# A minibinder against ketohydroxyglutarate aldolase

The target is ketohydroxyglutarate aldolase from Planctomycetia.

Target sequence: MAEPMKVIVTLDDKHVPEIEQIAAQCEAAGMKVMSQLEMLGQITGDVDPKLQAALREIPGVLSVEESKDVQL

Starting binder: GKLDLNSSNIKDVTKEKADELVAKAKELGIKVELTPDEKAYPHPLISNAPNFWQFRFKDKDSGEGYEIAARFVSEKAKEDFFRIFRDVFLN

Predicted complex (target, then binder):
């Protein structure tokens, strides 16, 4: 696997109650899920850049954004 | 809005400060969430994306890890959030 990238998966509002099931689908697609942010409707974690596009295909996923880490 | 963060301008990171940030952000209608984080990093970590911001830290007193996450629906909300963050954590 190439170097993983940090991503933020955002759910549409209708699918937020299904966040646990959608997070499991993200894991099945190769994402290492770090947080499920139910109040925000977002799932965070790491994924191989080659697999990022597959996350967008999961029903209920509105967007997938790369996040940048800054260590203090 | 931008944050100019480094190890010298963040001091005494605590859950109490995080609670204050969350409360103030919620007063302005900003979606924000504070959760426990089992991966308590040895120094604070920020993750940043256009409409998402996250701050992971270890509470100075207890040593327990926490995560603040925010979702922005506008540039104004982002600017307001960063202003509150500076007020609570950087001064």
């Amino acid at each position: 696997m190439a170097e993983p990238m940090k991503v933020i998966v955002t759910l549409d509002d209708k699918h937020v109650p299904e966040i646990e099931q959608i997070a499991a689908q993200c894991e099945a697609a190769g994402m290492k899920v770090m947080s499920q942010l139910e109040m925000l409707g977002q799932i965070t974690g790491d994924v191989d850049p080659k697999l990022q596009a597959a996350l967008r295909e999961i029903p209920g996923v509105l967007s997938v954004e790369e996040s940048k880490d800054v260590q203090l | 809005g931008k944050l100019d963060l480094n190890s010298s301008n963040i001091k005494d990171v605590t859950k109490e400060k995080a609670d204050e940030l969350v409360a103030k952000a919620k007063e302005l209608g900003i979606k924000v969430e504070l959760t426990p984080d089992e991966k308590a990093y040895p120094h604070p970590l920020i993750s940043n994306a256009p409409n998402f911001w996250q701050f992971r830290f270890k509470d100075k007193d207890s040593g327990e890890g926490y995560e603040i996450a925010a979702r922005f629906v506008s540039e104004k909300a982002k600017e307001d959030f960063f202003r509150i963050f500076r007020d609570v954590f950087l001064n």

All structures and binding changes described here are computational predictions rather than experimental observations.

## The strands facing target L37 to Q42

Round 1 tries A70R. Relative to the reference (the best design so far, here the starting binder), it weakens the predicted association. Binder A70 only grazes target L40, and with arginine no reliable complex emerges. A long, charged side chain may be hard to accommodate there.

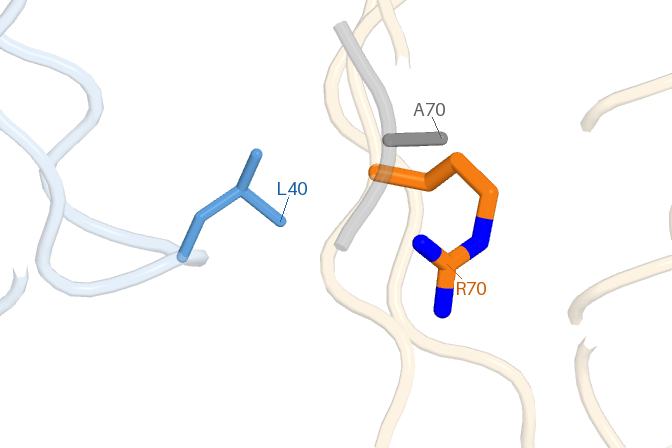
A70R near target L40, with the old side chain gray, the new one orange and target residues blue. Only one of the repeated predictions is pictured each time, with dashes for its possible hydrogen bonds; only those that persist from model to model count as bonds in the text.

In round 2, the predicted affinity of P44K + R71E trails that of the reference. Binder P44 lies against target L72 and pairs with its backbone, while R71 hydrogen-bonds to the target's L40 backbone and rests on L40 and Q42. The variant has no convincing pose, and either swap could be responsible.

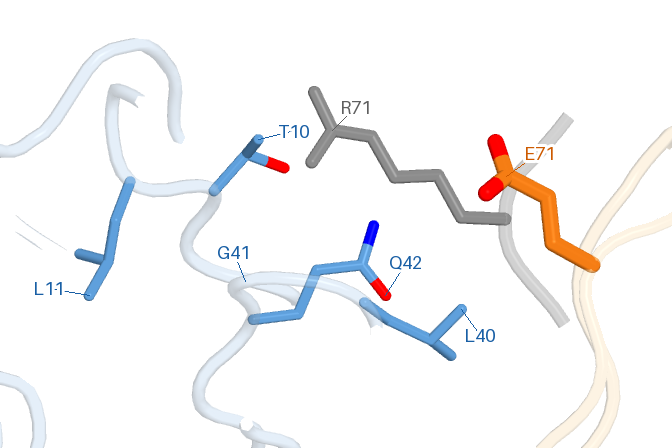
R71E with target T10, L11, L40, G41 and Q42.

Round 3's A69S seems to help predicted binding, and it enters the reference. Serine sits against target L37 just as alanine did, while binder F52 trades contact with target Q42 for L40. The hydroxyl finds no new partner, so the reason for the gain is unclear.

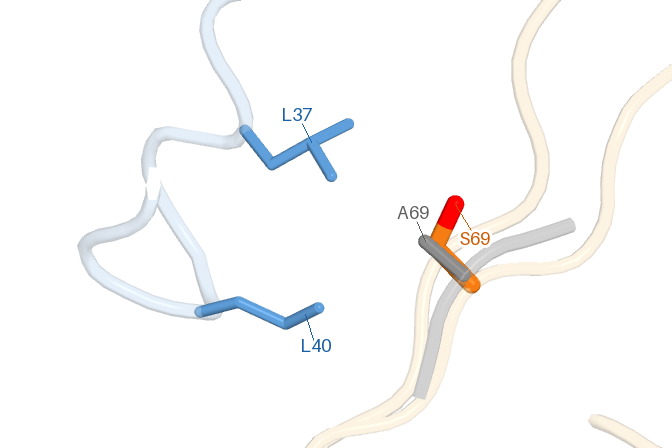
A69S beside target L37 and L40.

Round 4 is K31Q + E33K, and my short verdict on the prediction is much worse. Binder K31 skims target D13, M39 and L40. E33 lies on L37, M39 and L40, hydrogen-bonding to the backbone of the latter two. Lysine cannot accept those bonds, which may contribute to the loss of a credible pose.

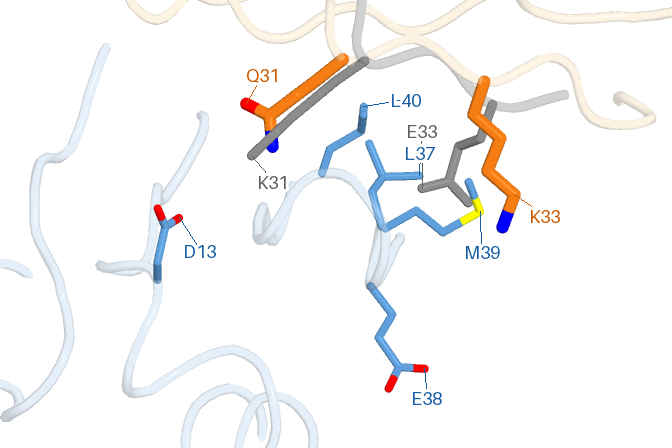
K31Q + E33K near target D13 and L37 to L40.

## The binder's edge strand and its neighbours

Round 5, N51D + F55E, greatly weakens the computed association relative to the reference. Binder N51 brushes target Q42 and E65, and F55 brushes L72. The variant cannot be placed reliably. An aspartate near E65 could be repelled, but replacing a strand phenylalanine with a charge could equally unsettle the binder's fold.

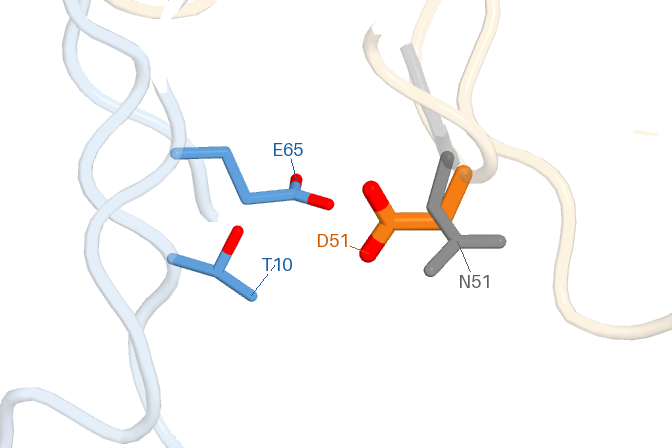
N51D near target T10 and E65, with the variant laid onto the earlier design's pose.

The modelled affinity of L45D + S47A, in round 6, falls below the reference's. Both positions lie on the binder's edge strand, which pairs with the target's C-terminal strand. L45 covers target D69 and Q71, and S47 hydrogen-bonds to D69. Together the swaps remove a donor and bring an acid near that carboxylate, plausibly explaining why no dependable pose remains.

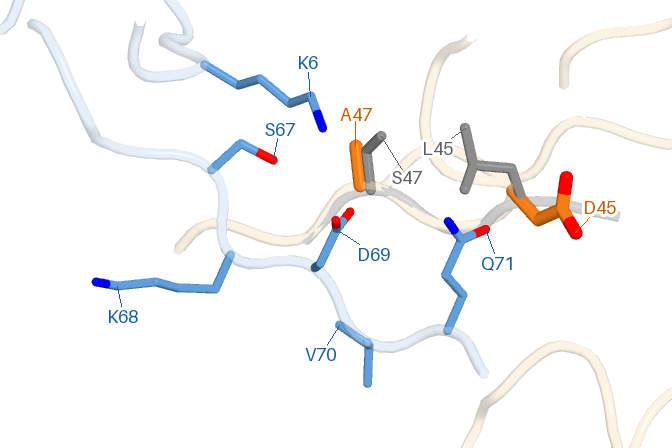
L45D + S47A along target S67 to Q71.

In round 7, L5I + E33H appears to help in the model, and both swaps are kept. Binder I5 meets target L72 as leucine did. H33 retains only the contact with target M39, so the glutamate's backbone bonds are evidently dispensable here. Binder R71 gains a hydrogen bond to the target's L11 backbone, and N51 bonds through its own backbone to Q42, while I46 leaves target L72 and F52 leaves L40. Neither swap can be credited alone.

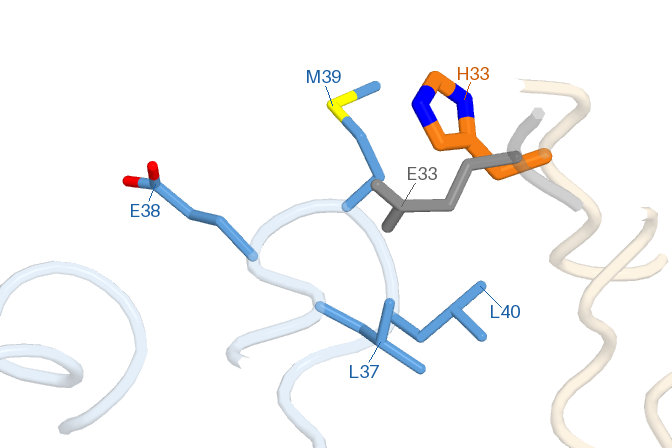
E33H beside target L37 to L40.

For round 8's S47R + S69Y, the prediction comes down to much worse. Binder S47 hydrogen-bonds to target D69, and S69 is by now only lightly touching target L37 and L40. Arginine might seem a natural partner for an aspartate, yet no trustworthy complex forms. Both swaps add considerable bulk, so I suspect crowding at one site or both.

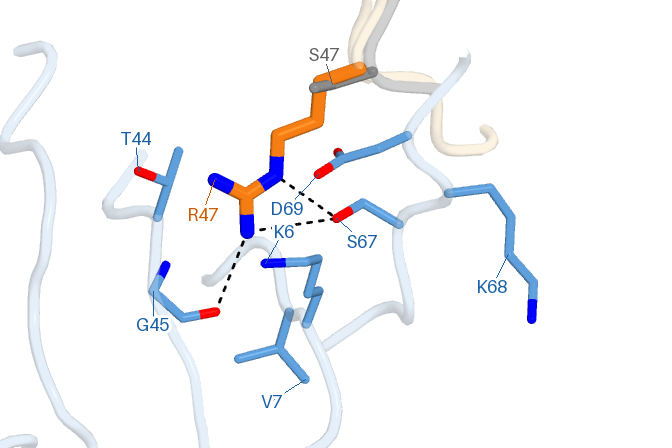
S47R near target K6, T44 and S67 to D69.

## Around target Q42 and E65

Round 9's R71K weakens the predicted association compared with the reference. Lysine preserves the bond to the target's L40 backbone and the packing on L40 and Q42, but loses the bond to the L11 backbone. Binder K31's salt bridge to target D13 and N51's backbone bond to Q42 also go. Charge alone seems insufficient: arginine's branched guanidinium can span acceptors that lysine cannot.

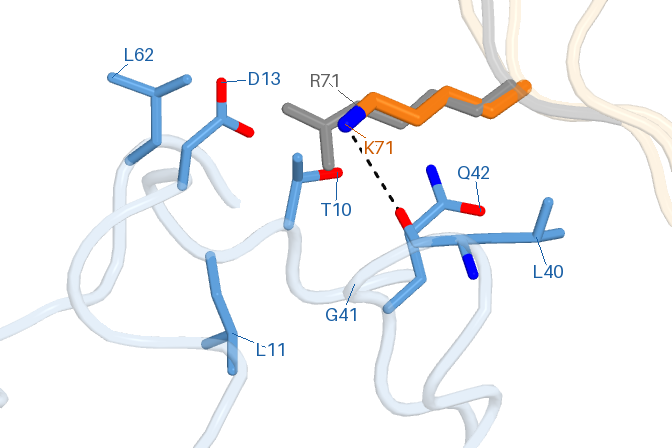
R71K among target L11, D13, L40 and Q42.

In round 10, the computed affinity of N51H exceeds the reference's, and histidine is carried forward. Like asparagine, this binder loop residue bonds through its backbone to target Q42 and E65, while its side chain hydrogen-bonds to E65 and lies against it. The unchanged contacts do not explain the gain.

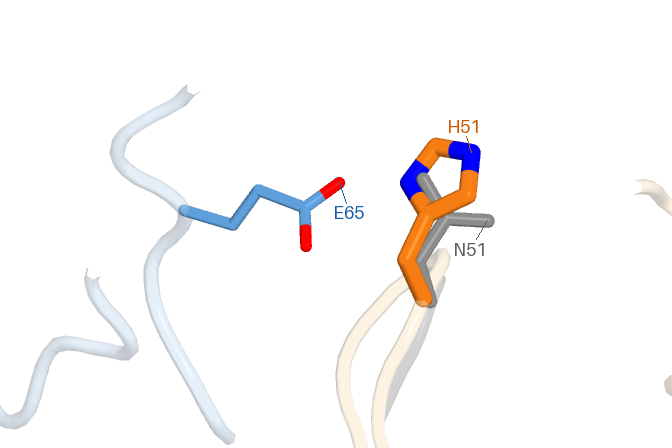
N51H beside target E65.

Round 11's H51F looks to hurt predicted binding badly. Phenylalanine keeps the packing and the backbone bond to target E65, but loses the side-chain bond to E65 and the backbone bond to Q42. Histidine and asparagine can both donate to a carboxylate, so I infer that this position needs a donor more than a ring.

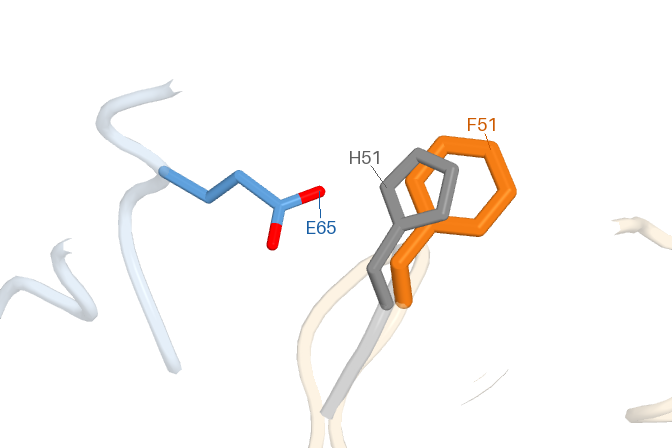
H51F beside target E65.

## The target's C-terminal strand and D13

Round 12 is I46Y, and in a word the prediction is worse. The binder's backbone still pairs with target V70, and tyrosine even adds side-chain contact with it. Nothing in those contacts accounts for the decline, though a β-branched isoleucine may suit the strand better.

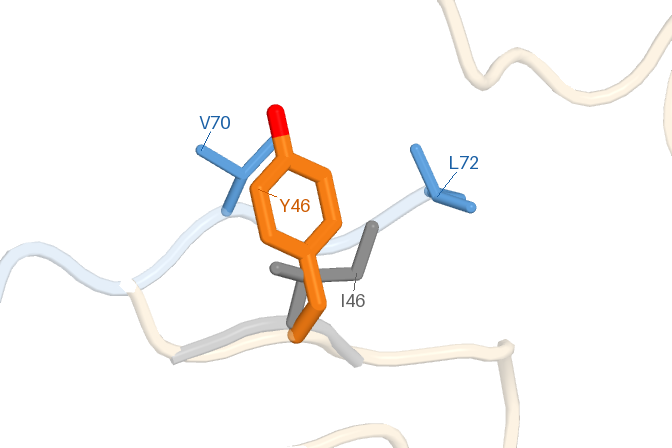
I46Y near target V70 and L72.

Relative to the reference, round 13's L45F leaves the modelled association essentially unchanged, and it is not adopted. Binder L45 now rests on target Q71, and phenylalanine extends that contact to D69. Covering more of this polar surface apparently brings little by itself.

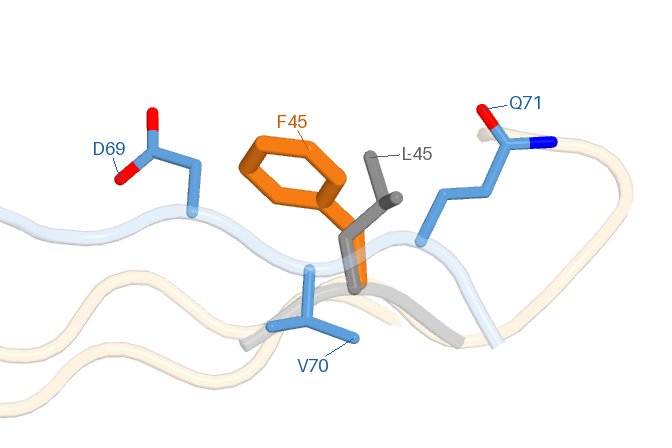
L45F over target D69, V70 and Q71.

The predicted affinity of K31E, in round 14, lags far behind the reference's. Binder K31 forms a salt bridge with target D13, whereas glutamate settles against L40. Binder H33 also picks up target L40, and H43 loses L72. Replacing an attractive charge with a repulsive one near D13 is the likeliest cause.

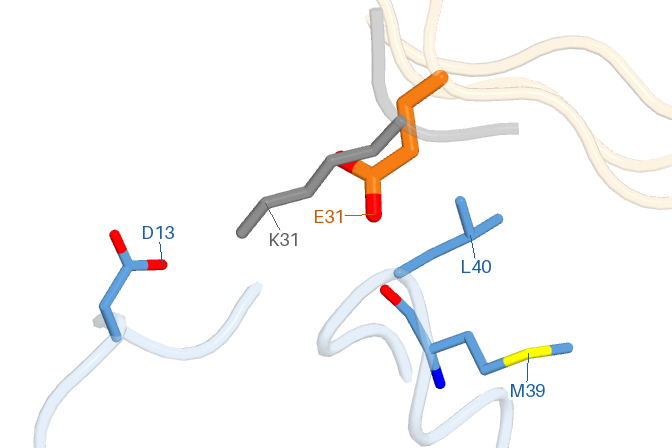
K31E near target D13, M39 and L40.

Round 15's P44L + L45F seems to help the computed binding, and the pair joins the reference. Binder L44 keeps proline's backbone pairing and side-chain contact with target L72. F45 lies on target D69 where leucine lay on Q71, and binder S47 gains a hydrogen bond to S67. Since L45F alone was neutral, the gain probably comes from P44L or from the combination. Removing proline may let the strand sit more regularly.

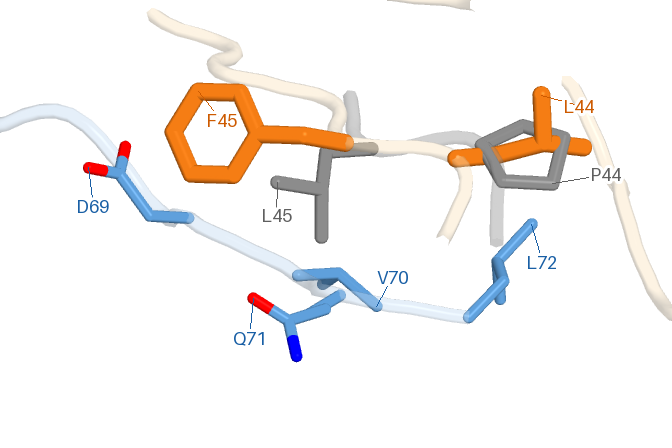
P44L + L45F along target D69 to L72.

I would sum up the prediction for round 16's L44I as neutral, so leucine stays. Isoleucine makes the same backbone pairing and packing with target L72, although binder I5 loses touch with that residue. Either aliphatic shape seems acceptable.

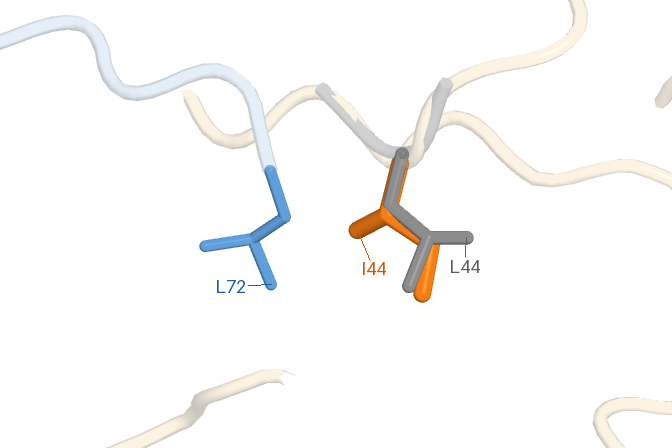
L44I beside target L72.

## Target S67 and the L40 patch

In round 17, A49S + R71E sharply weakens the predicted association relative to the reference, leaving no reliable pose. Binder A49 rests on target S67. R71 by now forms a salt bridge with target D13, alongside its bonds to the L11 and L40 backbones. Glutamate can supply none of these, making it my main suspect, although A49S is not tested separately.

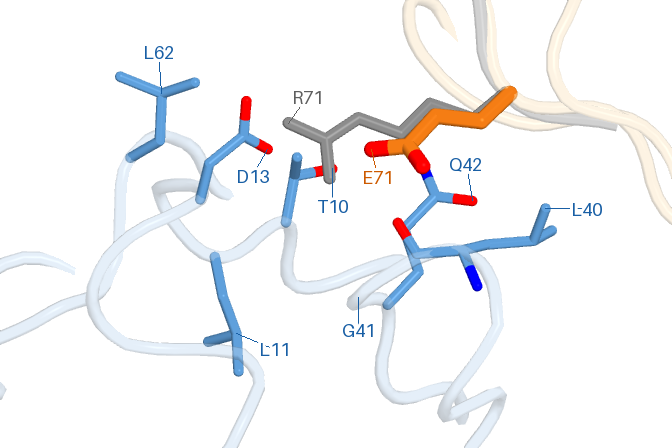
R71E among target L11, D13, L40 and Q42, with the variant laid onto the earlier design's pose.

The expected affinity of round 18's V32Y roughly equals the reference's, and valine is retained. Both side chains at this binder strand position only graze target L40, so the larger ring appears to find nothing useful.

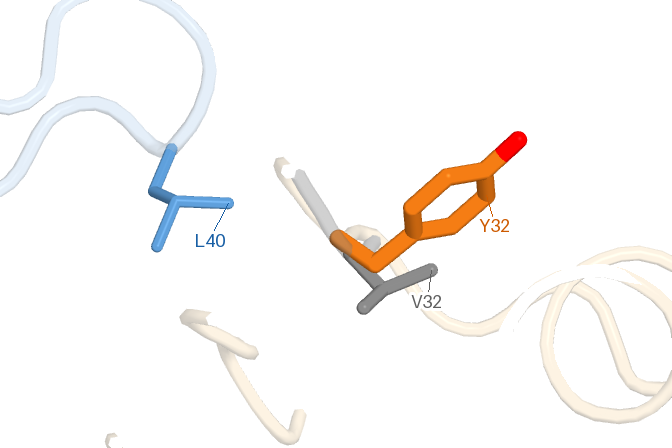
V32Y near target L40.

## What the target asks of a binder

The best design is the one from round 15, carrying L5I + E33H + P44L + L45F + N51H + A69S. It is predicted to bind far better than the starting binder, with a confidently modelled interface.

Final binder: GKLDINSSNIKDVTKEKADELVAKAKELGIKVHLTPDEKAYPHLFISNAPHFWQFRFKDKDSGEGYEISARFVSEKAKEDFFRIFRDVFLN

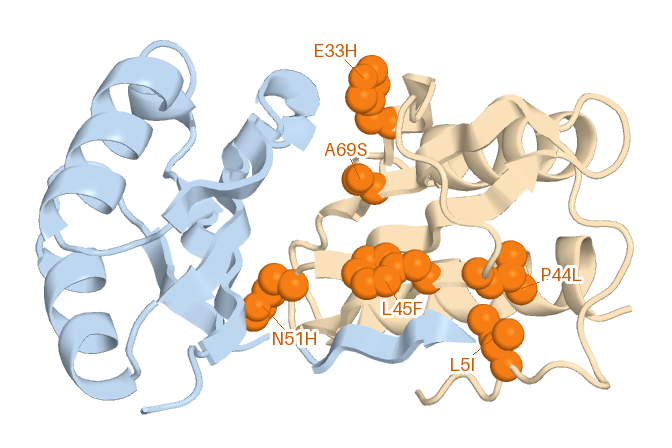
The final complex, with the target pale blue, the binder pale orange and side chains that differ from the start as orange spheres.

The predictions favor an edge strand in which binder positions 44, 46 and 48 pair with the backbone of target L72, V70 and K68. Along it, they favor leucine or isoleucine at 44, isoleucine over tyrosine at 46, and designs that keep S47 bonded to target D69. Binder F52 lies on target I8, L37, Q42 and T44, though no swap tests its importance.

The clearest side-chain preferences are polar: lysine at binder 31 for target D13, arginine at 71 for D13 and the L11 and L40 backbones, and a hydrogen-bond donor at 51, preferably histidine, for E65.

The predictions argue against glutamate at binder 31, phenylalanine at 51, arginine at 70 and lysine at 71. Acids at 45, 51, 55 or 71, and bulky residues at 47 or 69, also look unpromising, but that evidence comes only from paired swaps.